# Designing a minibinder for an Hpt domain

A phenylalanine on a loop marks one end of a mostly helical site on the target, an Hpt domain-containing protein from Rhodocyclales. The structures and outcomes here are computed rather than measured, and real binding may differ.

Target sequence: MPREPAPAPIESAVHFDPAALRHDLFDSTTALFNVLHTVHPWLADIRGQLRGAVDAGDTASIATICHKLRGGLAQLRASAAVDLVRQLEAACKADLNATLASDNSELLELEAELEALSAELAQFLALR

Starting binder, 64 residues: MSKIEKKLEKLLEFIKDEDPFGYELFKEIYEAGKKHGSLEEAKERIERLAENFDFFREFFRENR

This is the structural model for those sequences.
Amino acid sequence: MPREPAPAPIESAVHFDPAALRHDLFDSTTALFNVLHTVHPWLADIRGQLRGAVDAGDTASIATICHKLRGGLAQLRASAAVDLVRQLEAACKADLNATLASDNSELLELEAELEALSAELAQFLALR
Amino acid sequence: MSKIEKKLEKLLEFIKDEDPFGYELFKEIYEAGKKHGSLEEAKERIERLAENFDFFREFFRENR
């Protein structure tokens, strides 16, 4: 390889805070990666549920999915995603009978942030 | 088995199929706490992190 790979990205993550998560885990790097191995497929699954609920026009399901997302994203300290999902959850809860447009800009921003988070998780997991 | 250990194991069994991320996270905190001899601290961390989940927050309120 023409140069060393970047140092372990724990302190350099952009979309979540793996150093804070590792601290929660008694500074165990092994425990951190066990959790991240679960987080990555969890995030993929719930992203699919969100898109499916949006496509179905099921605003109550969107609100439920956002609530679940917010909890998990907060654990990761994924603050950008948390802010976006809180806004979307509040909008859905304000009128559960209204249909959220599938191209709603807040939804698309959230989906883009979750995609970036998922890619960053994959990069971390590739290091182990 | 201590009172704290029994409580944490009860929580983990309750959420096992409900929230795989929460289950894995709290399981790993619990196991690291057992290994390093700090189950009280593990419980406190789980309770603090659970503030972000209404289900977990209500569970701890009911089981205080």

Every substitution is in the binder. Each mutant is made from, and compared with, the working design, the best so far. Substitutions carry forward only where stated.

## The helical face and its rim

What does tyrosine in place of Phe21 do, together with lysine in place of Ala42? Phe21, on helix 2, nestles among the target's Val39, Trp42, Gly72, Gln75 and Leu76. Ala42, on helix 3, meets the target's loop phenylalanine, Phe26.

Prediction: Affinity falls sharply, and no reliable complex emerges. A hydroxyl may suit the largely nonpolar pocket poorly, or lysine may crowd the loop.

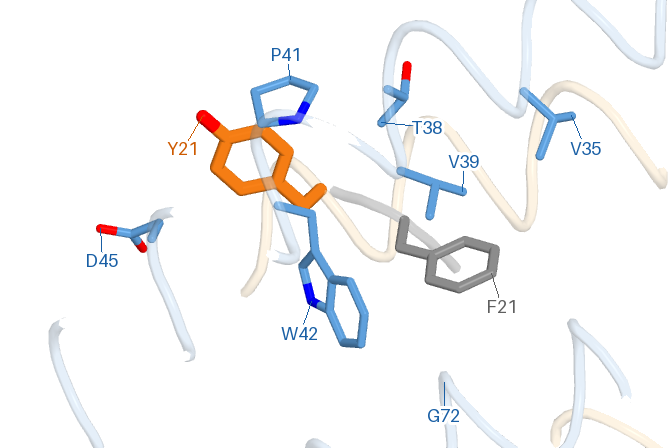
Tyrosine (orange) in place of Phe21 (gray), overlaid on the earlier pose, with target residues including Val39, Trp42 and Gly72 in blue. Here and below, any dashes link polar atoms that lie close in one sampled model; the text follows the consensus of the predictions, so the two can differ.

What about isoleucine in place of that same Phe21, with proline in place of Arg45? From helix 3, Arg45 hydrogen-bonds to the backbone of target His23 and Asp24 and lies against target Asp24 and Phe26.

Prediction: Affinity falls. Isoleucine reaches target Thr38, Val39 and Trp42 but misses the pocket's other wall. Proline touches only target Asp24, loses the hydrogen bonds and may distort its helix.

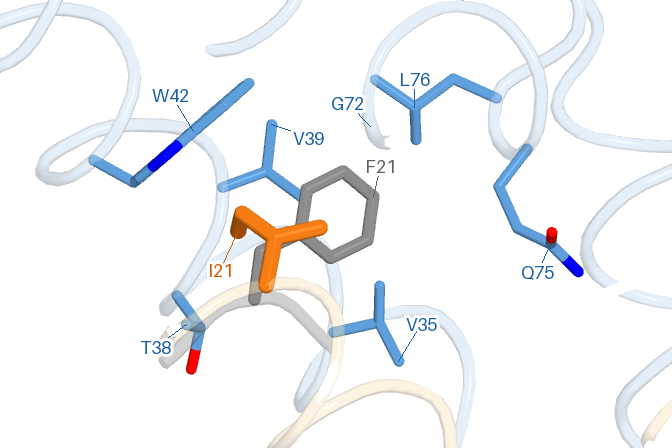
Isoleucine in place of Phe21, with target Val39, Trp42, Gln75 and Leu76.

How does glutamine in place of Asn52 fare, with asparagine in place of Asp54? Asn52, late in helix 3, touches target Ala74, while Asp54, in the following loop, has no regular partner.

Prediction: The mutant's affinity falls. Neither new residue holds a target contact, although binder Ile29 gains one with target Leu25. The shorter asparagine may fit position 52 better, or the charge at 54 may matter.

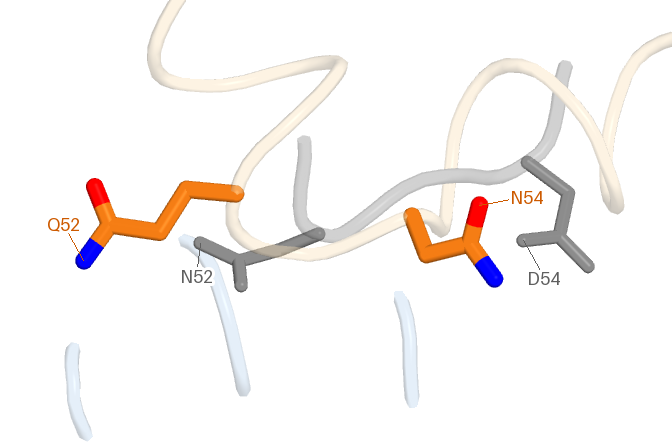
Glutamine in place of Asn52 and asparagine in place of Asp54, with the old binder overlaid on the new pose and no target residue near enough to draw.

What follows from isoleucine in place of Leu25 and serine in place of the unpartnered Asp54? Binder Leu25, on helix 2, lies between target Val35 and Gln75.

Prediction: Affinity falls. Isoleucine keeps only target Gln75, serine meets target His67, and binder Phe21 shifts from target Gln75 and Leu76 toward Thr38. Branching near the backbone may unsettle helix 2, though the charge at 54 is also gone.

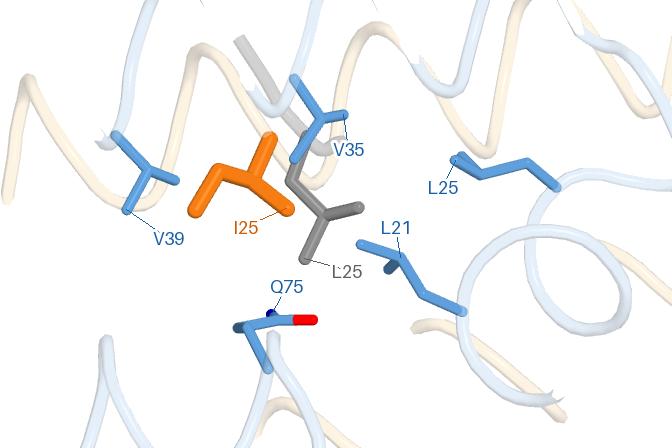
Isoleucine in place of binder Leu25, with target Leu25, Val35 and Gln75.

## The target's loop and the adjoining helix

What happens with valine in place of Ala32 and arginine in place of Glu44? Ala32, on helix 2, touches target Phe26, whereas Glu44, on helix 3, has no lasting contact.

Prediction: Affinity rises, and this mutant becomes the working design. Valine reaches target Ser28 as well as Phe26, binder Ser38 joins in against that ring, and binder Leu25 meets target Leu25. Arg44 stays unengaged, so fuller packing around the loop is the likelier cause, though neither substitution is tested alone.

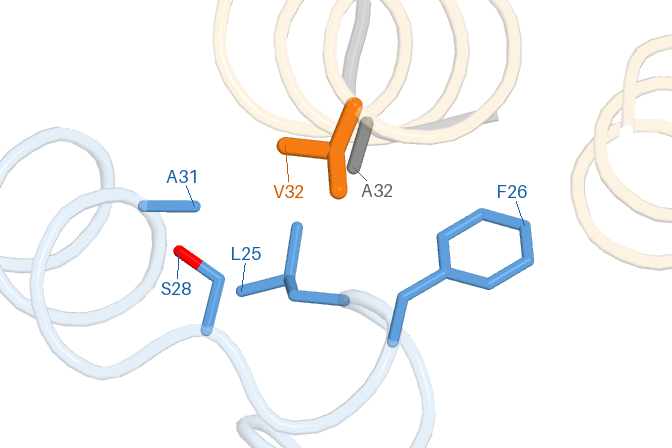
Valine in place of Ala32, with target Leu25, Phe26, Ser28 and Ala31.

What comes of alanine in place of Glu28 and phenylalanine in place of Ala50? Glu28, on helix 2, lies across target Ala31, Asn34 and Val35, hydrogen-bonding to Asn34. Ala50, on helix 3, grazes target Gln75.

Prediction: Affinity falls steeply. Ala28 only brushes target Leu25 and Val35, Phe50 finds no partner, and neighboring helix 2 contacts disappear. Position 28 probably needs reach and a hydrogen-bonding tip, although the added ring may also interfere.

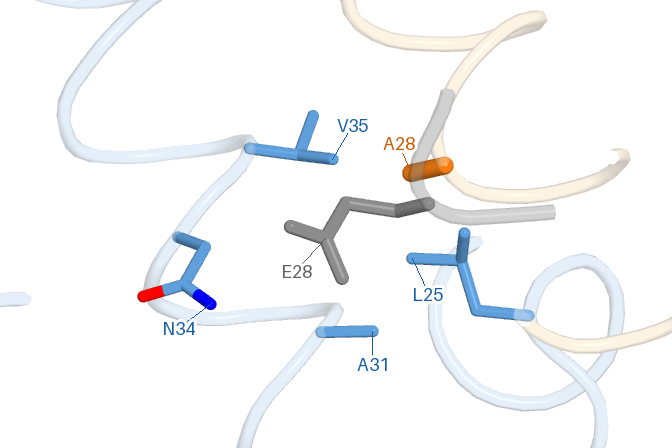
Alanine in place of Glu28, with target Ala31, Asn34 and Val35.

How does a mutant fare with leucine in place of Ile29, methionine in place of Gly33, threonine in place of Arg45 and glutamate in place of Ala50? Ile29 and Gly33, on helix 2, skim the target's loop, Arg45 bonds to target His23 and Asp24, and Ala50 grazes target Gln75.

Prediction: There is a large fall in affinity. Leu29 and Met33 contact target Phe26, but binder Ser38 and Ala42 leave it. Threonine keeps only the bond to target Asp24, and Glu50 is unengaged. Binder Arg48 also approaches target Arg77, so repulsion may add to disturbed loop packing.

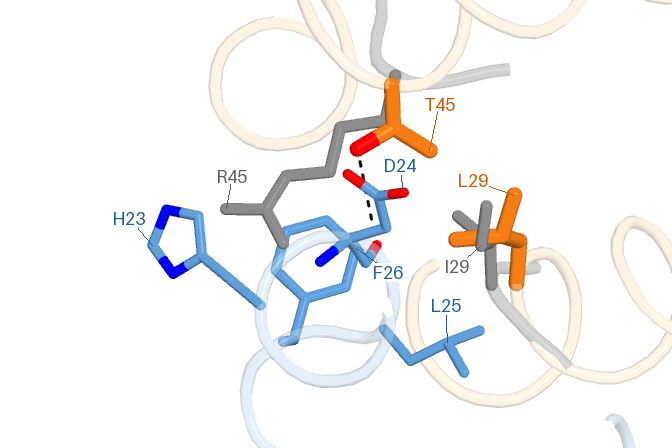
Threonine in place of Arg45 and leucine in place of Ile29, with target His23 through Phe26.

What do arginine in place of Leu25 and serine in place of Arg45 do? Binder Leu25 rests against target Leu25 and Gln75, while Arg45 holds the target backbone and touches target Phe26.

Prediction: Affinity falls sharply, with no dependable binding arrangement. Burying a charge among nonpolar residues is probably costly, and serine is likely too short to replace arginine's bonds.

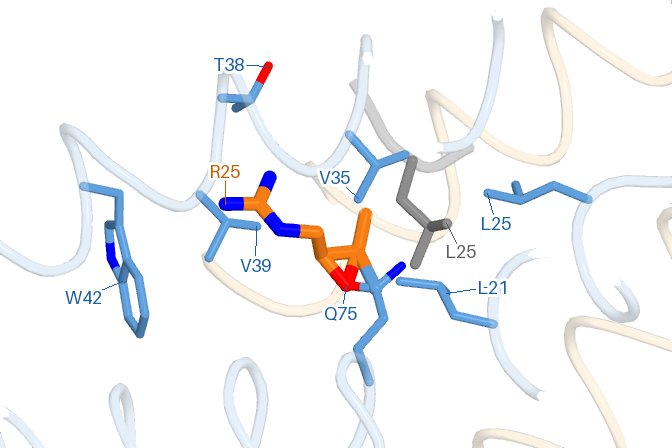
Arginine in place of binder Leu25, with target Leu21, Leu25, Val35 and Gln75.

And asparagine in place of Glu24, with tyrosine in place of Glu28? On helix 2, Glu24 leans on target Val35 and Thr38, and Glu28 bonds to target Asn34.

Prediction: Affinity again falls a long way, and the binder cannot be placed reliably. Tyrosine may be too bulky for this surface, or asparagine too short to cover it.

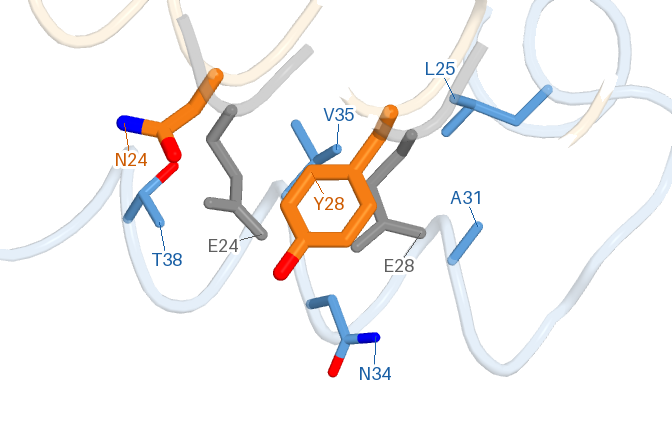
Tyrosine in place of Glu28 and asparagine in place of Glu24, with target Asn34, Val35 and Thr38.

What results from alanine in place of Gly22 and glutamine in place of Glu28? Gly22, on helix 2, has no regular target contact, while Glu28 spans target Ala31, Asn34 and Val35.

Prediction: Affinity rises, and both substitutions enter the working design. Glutamine keeps the same partners and hydrogen bond, and Ala22 adds none, so contacts do not explain the gain. Alanine may steady the helix, or a neutral amide may be easier to bury.

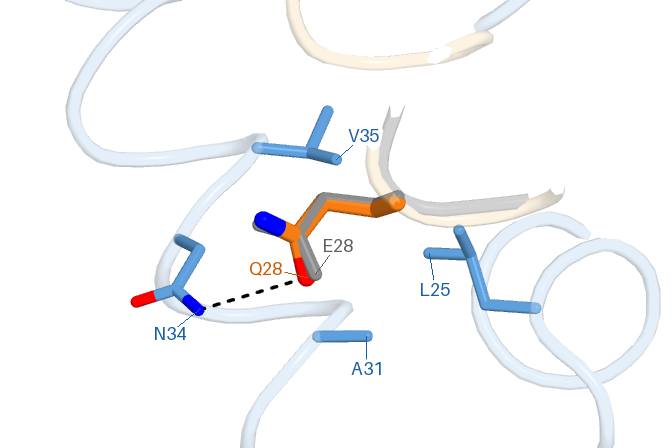
Glutamine in place of Glu28, with target Ala31, Asn34 and Val35.

## Around the target's Gln75

What about asparagine in place of Leu25 and isoleucine in place of Leu49? Binder Leu25 touches target Leu25, Val35 and Gln75. Leu49, on helix 3, touches target Asp24 and Gln75, with a backbone hydrogen bond to the latter.

Prediction: Affinity is about unchanged, and the working design stays. Asparagine keeps target Val35 and hydrogen-bonds to Gln75, while isoleucine keeps both partners but loses the backbone bond. Binder Phe21 and Ile29 add contacts, so gains may offset losses.

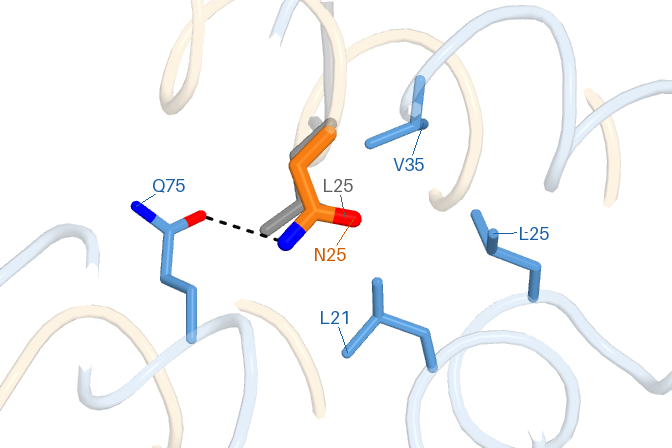
Asparagine in place of binder Leu25, with target Leu25, Val35 and Gln75.

What happens with asparagine in place of Asp19, serine in place of Pro20, alanine in place of Ser38 and alanine in place of Leu49? At the approach to helix 2, Asp19 and Pro20 graze target Trp42. Loop residue Ser38 meets target Phe26, and Leu49 spans target Asp24 and Gln75.

Prediction: Affinity rises, and all four carry forward. Asn19 contacts target Lys68, which gains a backbone hydrogen bond with binder Glu18. Binder Asn52 bonds to target Gln75, which Ala49 only brushes, while Ser20 and Ala38 keep their predecessors' contacts. The binder may settle differently, but no single substitution can be credited.

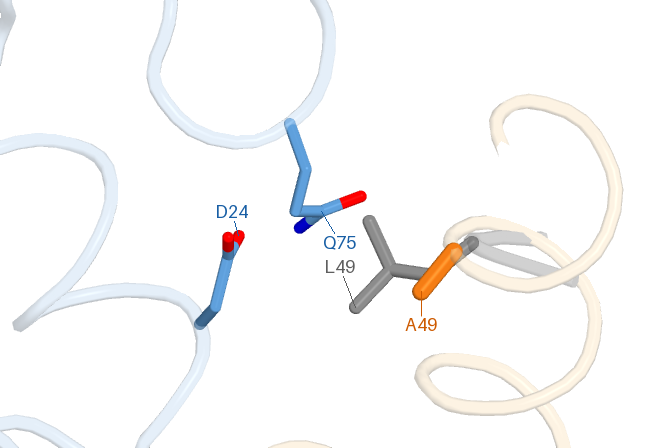
Alanine in place of Leu49, with target Asp24 and Gln75.

How do aspartate in place of Glu24, leucine in place of Ala38, alanine in place of Arg45 and tryptophan in place of Phe53 combine? Glu24 touches target Val35 and Thr38, and Ala38 and Arg45 flank target Phe26. Phe53, ending helix 3, covers target Gly71, Gly72 and Gln75.

Prediction: Affinity falls. The new aspartate bonds to target Thr38 but leaves Val35, leucine only skims target Phe26, and tryptophan keeps the old partners. Ala45 loses all of arginine's contacts, plausibly contributing, and the bond to target Lys68 also disappears.

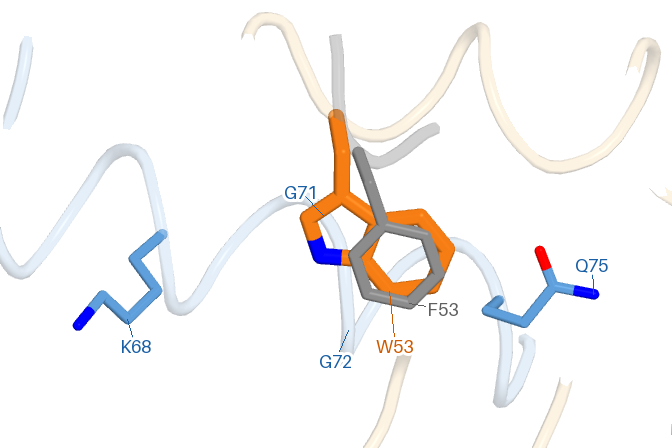
Tryptophan in place of Phe53, with target Lys68, Gly71, Gly72 and Gln75.

## The loop's flanks and the binder's outer surface

What do lysine in place of Gly33 and lysine in place of Glu41 do? Gly33 lightly touches target Phe26, and Glu41 rests against it from helix 3.

Prediction: Affinity falls steeply, leaving no trustworthy complex. Long, positive side chains may crowd the ring or repel each other and binder Arg45.

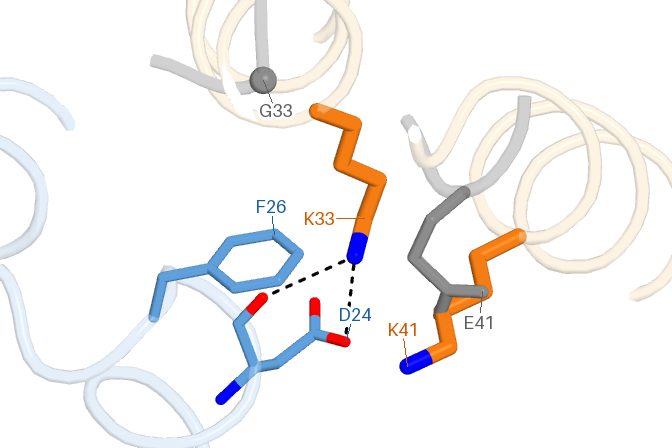
Lysines in place of Gly33 and Glu41, with target Asp24 and Phe26.

What of proline in place of Asp17, on helix 1, and glutamate in place of Lys43, on helix 3? Neither original residue consistently touches the target.

Prediction: Affinity holds about level, and neither is kept. Both positions remain outside the interface, which probably explains their tolerance.

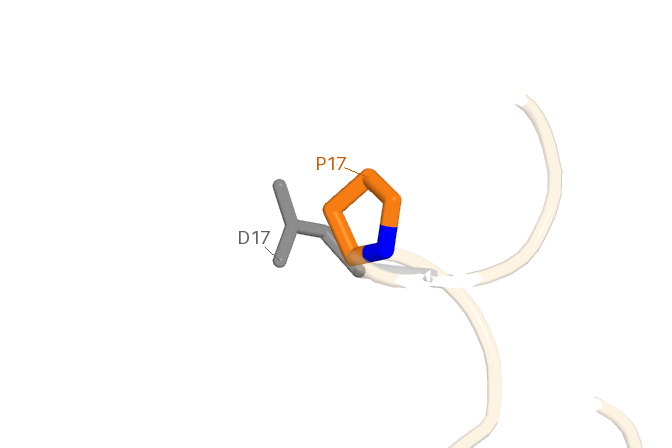
Proline in place of Asp17, with no target residue near enough to draw.

What follows from leucine in place of Ile15, on helix 1, and leucine in place of His36, on helix 2? Both old residues lack a regular target partner.

Prediction: Affinity stays much the same, as the working design is retained. Leu15 remains unengaged, while Leu36 reaches target Phe26, perhaps adding little to an already well-covered ring.

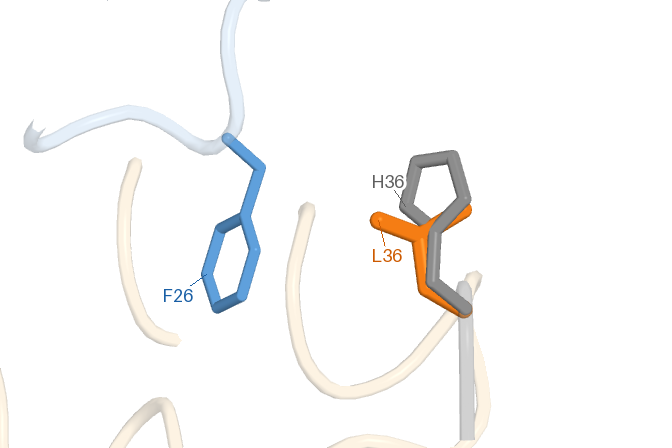
Leucine in place of His36, with target Phe26.

## The whole interface

The best design overall, with predicted affinity far above the start, is: MSKIEKKLEKLLEFIKDENSFAYELFKQIYEVGKKHGALEEAKRRIERAAENFDFFREFFRENR

It carries Asn19, Ser20, Ala22, Gln28, Val32, Ala38, Arg44 and Ala49.

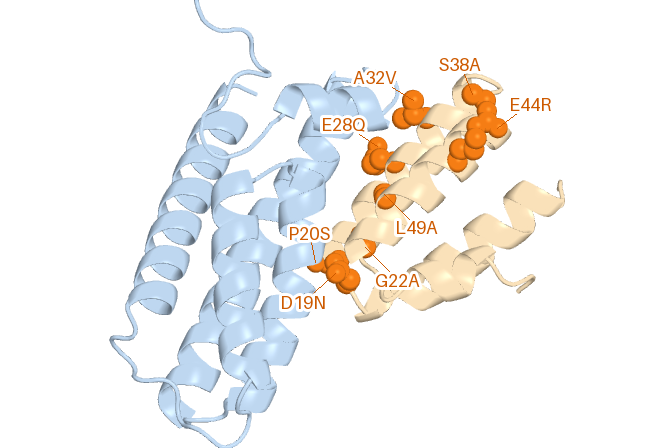
The final complex, with the target pale blue, the binder pale orange and side chains that differ from the start as orange spheres.

On the helical face, the predictions favor phenylalanine at binder position 21, filling the pocket beside target Trp42, and a long, unbranched hydrogen-bonding residue such as glutamine at 28, reaching target Asn34. Binder Glu24 and Leu25 lie between them, with asparagine tolerated at 25 in one pairing. At the rim, binder Phe53 covers the target's paired glycines, while binder Glu18, Asn52 and Asp54 make polar links to target Lys68, Gln75 and Arg70 respectively, the last a salt bridge.

Around target Phe26, they favor compact nonpolar residues at binder positions 32, 38 and 42, alongside Glu41, with Arg45 bonding to the target backbone.

They disfavor lysines around that ring, arginine or isoleucine at binder position 25, tiny or aromatic residues at 28, and replacing Phe21 or Arg45. Because every mutant combines substitutions, each preference remains an inference.